# Nanobody mutants against Endoribonuclease L-PSP

The target is Endoribonuclease L-PSP from Alphaproteobacteria.

Target sequence: MSPASKSKQVIGGANIEGLPISLAVKFGDLVFVSGTVAFDDEDRIVTGGIGAETLQTFRNIEKVLASAGCSLADILKVNVILSDSGDFDQFNAVYKTLFPKNPPARVTMAARLTIDARIEVDVVAGIGAGG

Starting nanobody: QVQLQESGGGLEQPGGSLRLSCATSGVTSIIIALGWYRQAPGKQRELVATFIRQFGTKYADFVEGRFTISRDNAKNTVYLQMNGLRPEDTAVYYCHAIIPDLETLEGVDYWGQGTQVTVSS

Predicted starting complex, target first:
């Protein structure tokens, strides 16, 4: 097998239905996942507060990562935006269950999101990094 | 294999309504987009409405609030409710999905066979 690709691979193709954004991008062994929110399978934000939204957001990320041959264990960097900084402790308690060992690098900030959600997350993963 | 099967087309009067259905099956990966396109005779196939994973619902400008897309995951079905029908809505309506190829990760378009919608005076 040749070395890892030196060109960008766009998951889902470029320009999804005319939107100027990719669901994820792979470059070599790195996978960059776009900002993800807690949509369920009917495209509604799950109910139950920050804990439920954190779990669903990472399930959604996990599905995208799986399409690129990765799991949550392969995540190297997590960028977290909370719509309310008062949710930090509850978010963090749930987050800890997702990364019990060797957690990725992380930034956590508070800001108004462009969608009515409590959390938005993007990640960078490395193929094989968890192992 | 991925299969998309439309139903609900037919003949209707201007101002009337139709509901299109698309049953989906055989999907083993994430669905990036799921929705509806149409093609009138002699014209290019054009987007009508679609759900886009993590980016919400998109409607073509010509819909002008008359059509509504919805889905029922228990039935693996996406719907297009078409109200206020006009003669220019006459077209074959296609169910459409974009699903990543497992090896290349490129989005692959899947199309149904189409259902005819005809709006007359």

Every verdict on binding here is a prediction drawn from a modelled interface; the structures are computed too, and nothing has been measured.

## CDR2 at Leu19 and Ile21

The first mutant is F55Y + G107H, with residues counted straight along each chain. The binder's Phe55, in CDR2, packs on target Leu19, Ile21 and Ser34. Its Gly107, in CDR3, only grazes target Gly12 and Gly13. The mutant ranks worse, so the starting design remains the parent sequence. The model does not settle on a clear placement for it, so the new contacts cannot be read and the reason stays open.

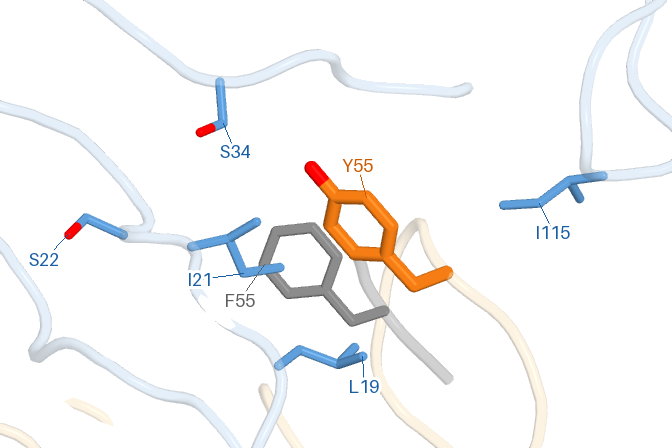
F55Y, with the old side chain in gray, the new one in orange and target residues, including Leu19, Ile21 and Ser34, in blue. In every panel, a dashed line is a polar contact in that particular model; some don't hold up in repeat predictions, and the text doesn't count them.

The next mutant, F55E + I98V, returns to Phe55 and adds Ile98, a CDR3 residue that lightly touches target Gly12 and Glu17. It is predicted to bind far more tightly and becomes the parent sequence. Glu55 keeps only Leu19, while Val98 packs on target Ile16. In CDR1, Ile30 now reaches Leu23 and Ile32 reaches Ile21. These added hydrophobic contacts may help, but the two edits came together and neither can claim the gain.

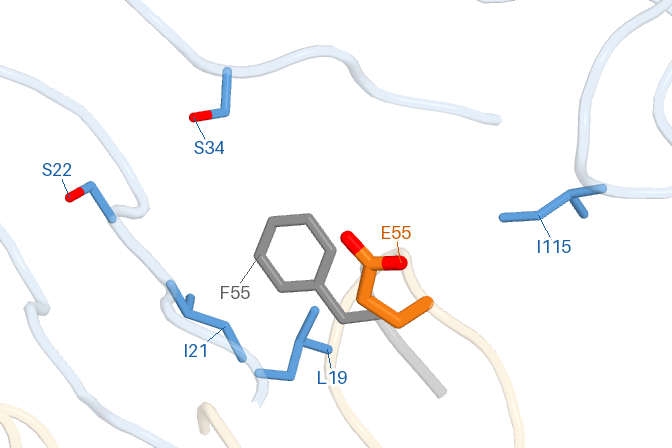
F55E, beside target Leu19, Ile21, Ser22, Ser34 and Ile115.

## CDR2 at Thr36, Val37 and Asn60

Q54M + L102N + G107T starts from that parent. Gln54 packs on target Thr36 and Val37, and its side chain hydrogen-bonds to the backbone of Val37. Leu102 has no steady target contact, and Gly107 shares a backbone-to-backbone hydrogen bond with Gly13. Predicted affinity falls sharply, and the edits are dropped. No reliable placement emerges, so the contacts cannot say which edit is at fault.

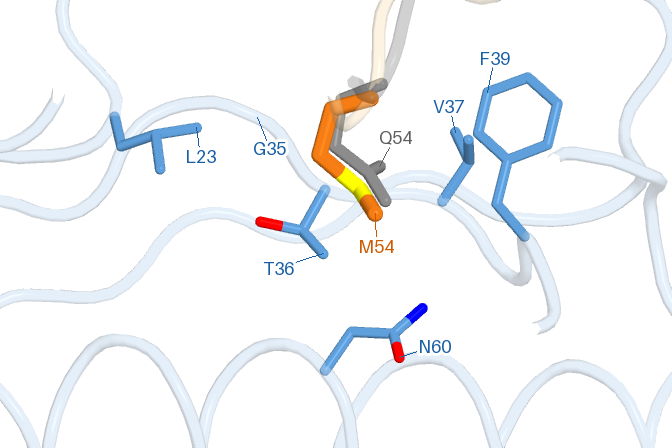
Q54M, with target Thr36, Val37, Phe39 and Asn60 among the residues drawn.

In R53I + E106K, the CDR2 residue Arg53 starts with a side-chain hydrogen bond to the backbone of target Asn60, and Glu106 in CDR3 grazes Gly13. The calculation strongly disfavors this mutant, and the parent sequence stands. Ile53 packs on target Leu23 but loses the hydrogen bond, perhaps too little in return. Lys106 merely brushes Val10, and Ile30 also loses Leu23.

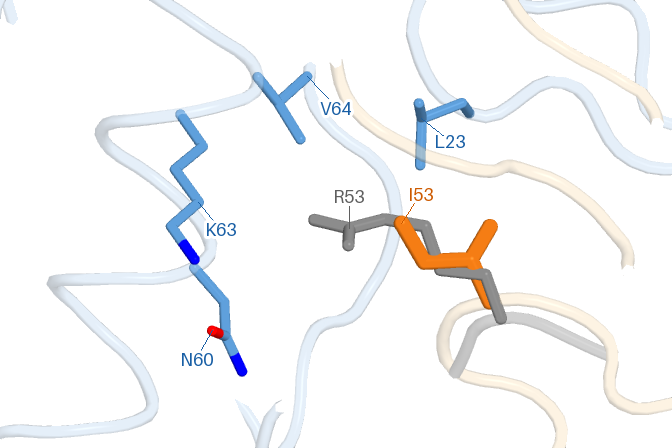
R53I, beside target Leu23, Asn60, Lys63 and Val64.

R53W + G107T places a large aromatic ring at the same CDR2 position and a threonine where Gly107 bonds to Gly13 through its backbone. This mutant ranks better and is the new parent sequence. Trp53 packs on target Leu23, Asn60 and Val64, and the Thr107 side chain hydrogen-bonds to the backbone of Gly13. The broad ring probably covers more of the target than arginine did, though the share owed to Thr107 is unknown.

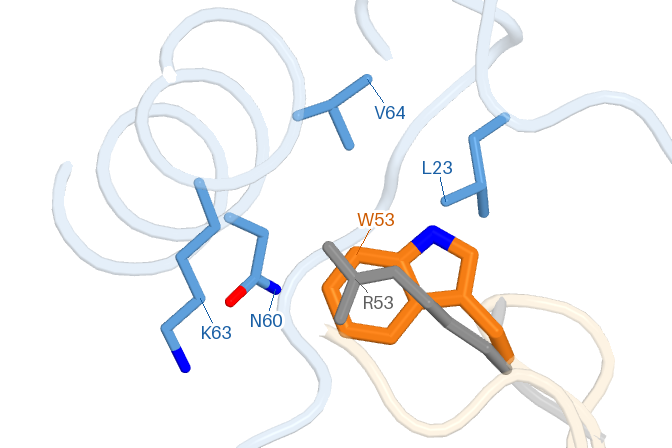
R53W, beside target Leu23, Asn60, Lys63 and Val64.

Q54M + L102N is then tried on the new parent, where Gln54 still holds Val37 and Leu102 still touches nothing steadily. It is predicted to bind much more weakly and is not kept. Met54 packs on target Thr36, Val37, Phe39 and Asn60, without the old hydrogen bond. Elsewhere, Ile32 lets go of Ile21 and Leu23, and Asn73 loses its hydrogen bond to Asp41. Those losses may outweigh what methionine gains.

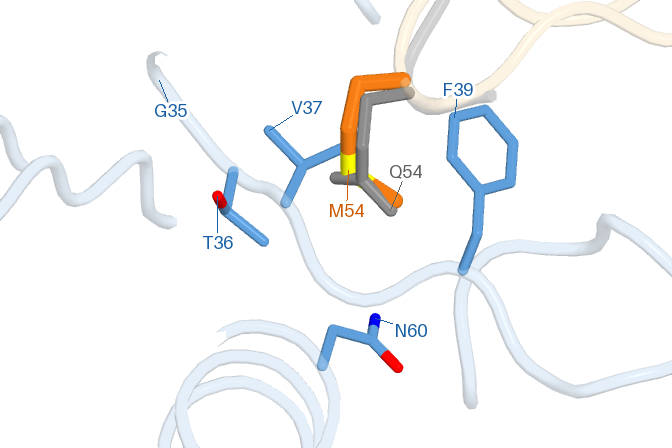
Q54M in the mutant with L102N, beside target Gly35, Thr36, Val37, Phe39 and Asn60.

## CDR1 and its neighbours

I32P + F51Y + P100F touches all three loops. Ile32 packs on target Gly12, Ile21 and Leu23, Phe51 on Asp43, and Pro100 on Gly12. Predicted affinity drops by a wide margin; the parent sequence is unchanged. Pro32 reaches only Ile16, Tyr51 stays on Asp43, and Phe100 spreads over Ile11, Gly12 and Ser67. Proline's smaller side chain probably covers less of the hydrophobic surface, but the blame cannot be divided.

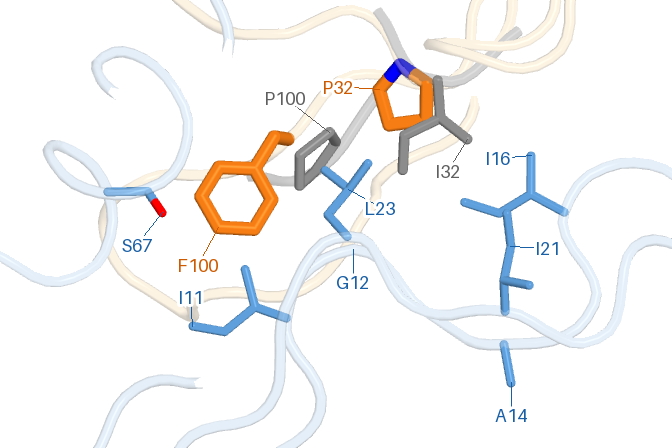
I32P and P100F, with target Ile11, Gly12, Ile16, Ile21 and Leu23 among the residues drawn.

Q54M + T57A pairs the methionine edit with Thr57, a CDR2 residue that makes no steady target contact. The mutant ranks far worse and is set aside. Met54 again packs on Thr36, Val37, Phe39 and Asn60, and Ala57 touches nothing steadily. Ile32 moves from Ile21 to Ile16, while Ala33 loses Ile16. The contacts at the edited positions do not explain so large a fall.

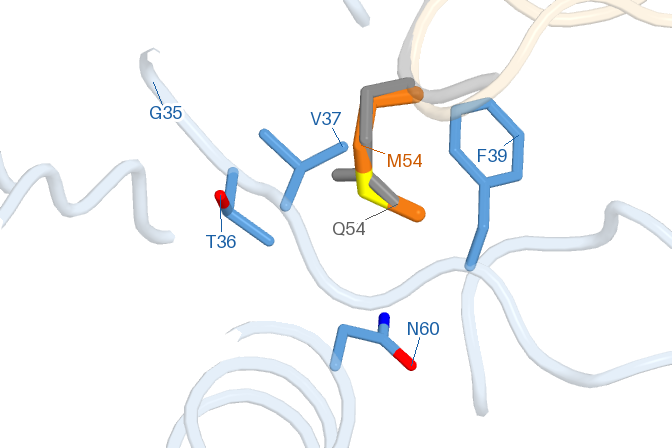
Q54M in the mutant with T57A, beside target Gly35, Thr36, Val37, Phe39 and Asn60.

I30F + I32L + L105R begins with Ile30 on target Leu23, Lys63 and Val64, Ile32 on Gly12, Ile21 and Leu23, and Leu105 grazing Ile11, Gly12 and Ser67. The calculation disfavors it heavily, so the parent sequence carries on. Phe30 loses Val64, and Leu32 holds only Ile16 and Leu23. Arg105 sits close to target Lys26, where two positive charges probably repel.

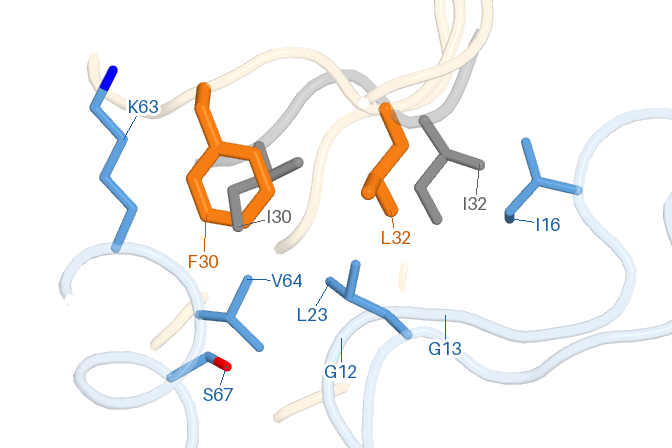
I30F and I32L, with target Ile16, Leu23, Lys63 and Val64 among the residues drawn.

## CDR3 at Ile16

G56R + V98I alters Gly56, which grazes target Phe39 from CDR2, and Val98, which packs on Ile16. Predicted affinity is far lower, and neither edit is carried forward. The placement is too uncertain to read contacts. Arginine is much bulkier than glycine and may crowd the surface, but this is only a guess.

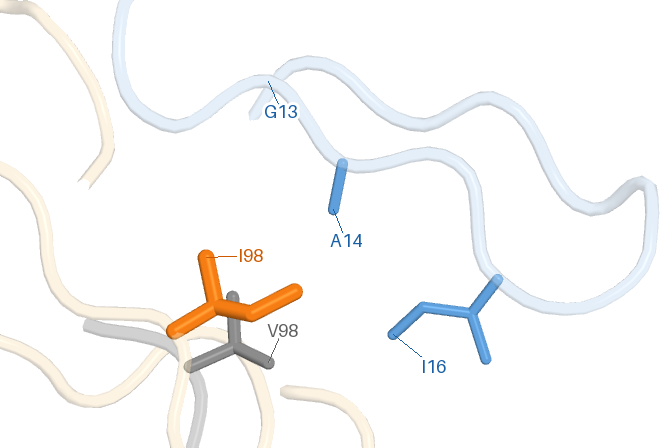
V98I, beside target Gly13, Ala14 and Ile16.

## CDR1 at Leu23 and Lys63

I30L + I52V makes two small hydrophobic swaps. Ile30 packs on target Leu23, Lys63 and Val64; Ile52, in CDR2, packs on Ile16 and Leu19. Much weaker binding is predicted, and the parent sequence stays. The model gives no dependable placement, and the contacts leave the size of the penalty unexplained.

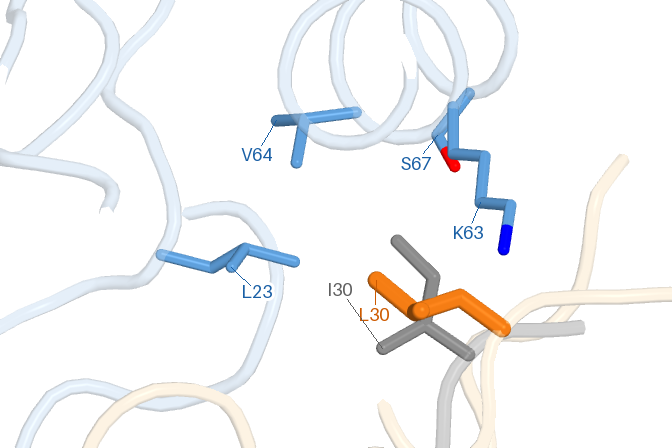
I30L, beside target Leu23, Lys63, Val64 and Ser67.

I30N + F51L + I52E changes the same two isoleucines more drastically, along with Phe51, which packs on target Asp43. This mutant also ranks far worse and is discarded. Its placement is again unclear. A likely factor is polarity: asparagine near Leu23, and charged glutamate near Ile16 and Leu19, suit hydrophobic neighbours poorly.

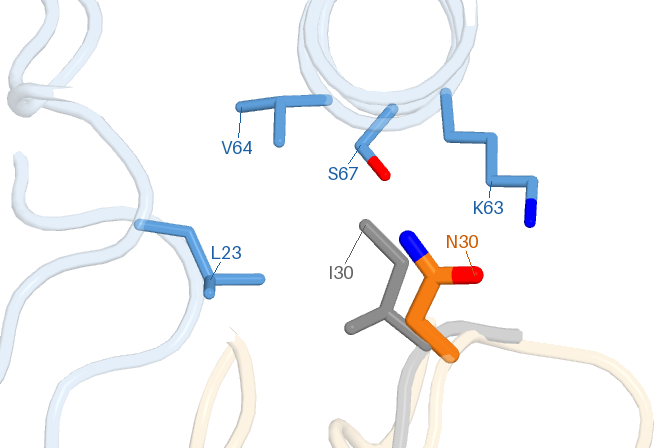
I30N laid onto the earlier design's pose, beside target Leu23, Lys63, Val64 and Ser67.

## CDR3 at Ile11 and Gly12

A33W + P100Q enlarges Ala33, a CDR1 residue on target Ile16, and replaces Pro100, which packs on Gly12. The result is strongly disfavored by the calculation, leaving the parent sequence in place. Trp33 packs on Ile16 and Glu17, but Ile52 loses Ile16 and Ile32 loses Ile21. The bulky ring may displace these neighbours. Gln100 makes only glancing contacts.

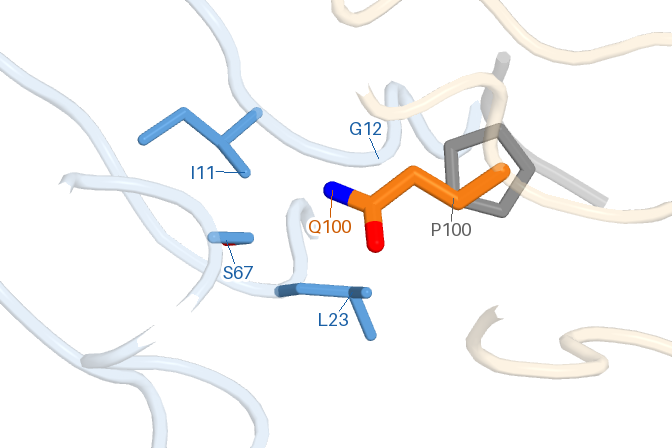
P100Q, beside target Ile11, Gly12, Leu23 and Ser67.

Q54M + T57A + P100L joins the earlier methionine and alanine pair to a leucine at position 100. The old residues are unchanged: Gln54 on Thr36 and Val37, Thr57 free, Pro100 on Gly12. Predicted affinity rises, and this becomes the parent sequence. Met54 packs as before, while Leu100 packs on target Ile11. Lys58 gains a side-chain hydrogen bond to the backbone of Glu17. On the same parent, Q54M + T57A alone fell far behind, so P100L makes the difference in this company, plausibly by matching Ile11 with a hydrophobic side chain.

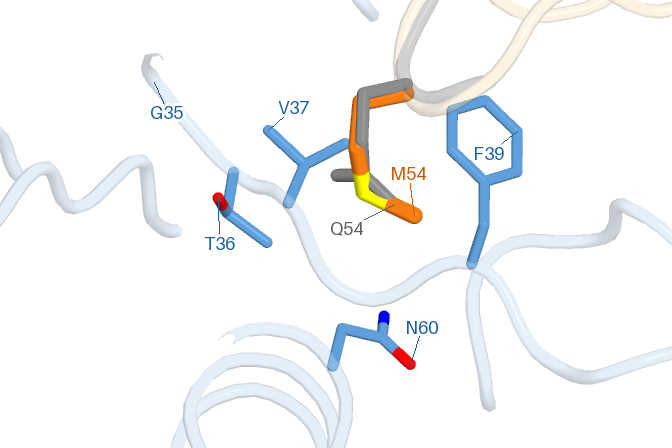
Q54M in the mutant with T57A and P100L, beside target Gly35, Thr36, Val37, Phe39 and Asn60.

E55L + L100N revisits Glu55, on target Leu19, and Leu100, on Ile11. The mutant is predicted to bind far more weakly and is rejected. Leu55 packs on Ile21 instead. Asn100 packs on Gly12 and its side chain hydrogen-bonds to that residue's backbone, but contact with Ile11 is gone. Giving up that hydrophobic contact may be costly, though E55L could share the blame.

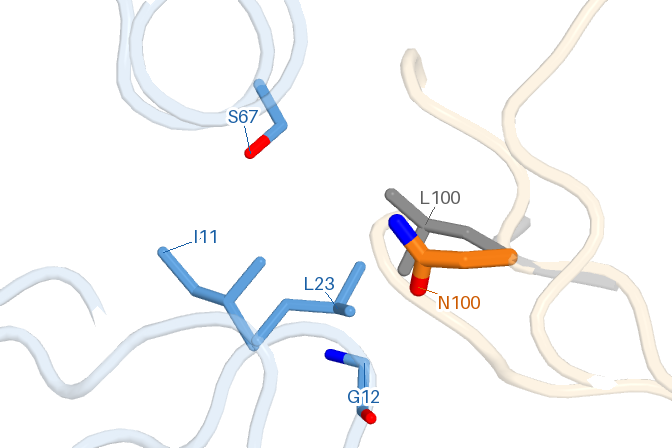
L100N, beside target Ile11, Gly12, Leu23 and Ser67.

The best design overall is therefore the Q54M + T57A + P100L mutant, which also carries R53W, F55E, I98V and G107T. It ranks far better than the starting nanobody.

Final nanobody: QVQLQESGGGLEQPGGSLRLSCATSGVTSIIIALGWYRQAPGKQRELVATFIWMEGAKYADFVEGRFTISRDNAKNTVYLQMNGLRPEDTAVYYCHAVILDLETLETVDYWGQGTQVTVSS

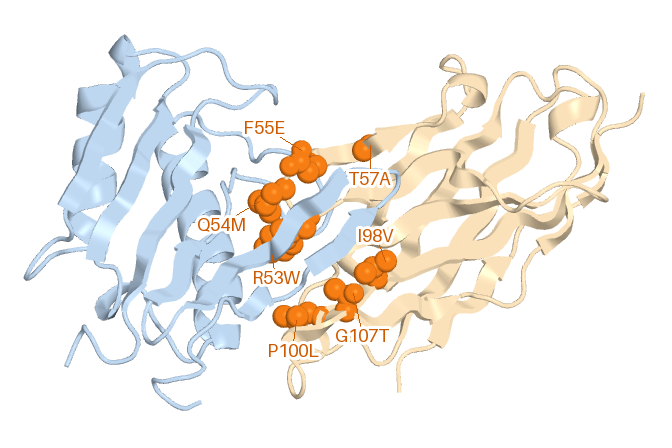
The whole final complex, with the target in pale blue, the binder in pale orange and side chains that differ from the start as orange spheres.

## What this target wants from a binder

The predictions favor a hydrophobic core. Isoleucines at binder positions 30, 32 and 52 face target Leu23, Gly12, Ile16 and Leu19, and every mutant that changes them ranks far worse, always with other edits present. Small residues suit positions 33 and 98, beside Ile16. Position 53 favors a broad tryptophan over isoleucine, and position 100 favors leucine, at least alongside Met54 and Ala57. Methionine at 54 is favored only in that company.

Glutamate at 55 appears in the better designs, while tyrosine and leucine appear in worse ones, but never as lone edits. At the rim, the unedited Arg71 forms a salt bridge with target Asp43, and Tyr37 hydrogen-bonds to Glu17; both seem worth keeping. What to avoid, on this evidence, is polar or charged side chains facing the hydrophobic core, a positive charge near target Lys26, and judging an edit by its own contacts alone.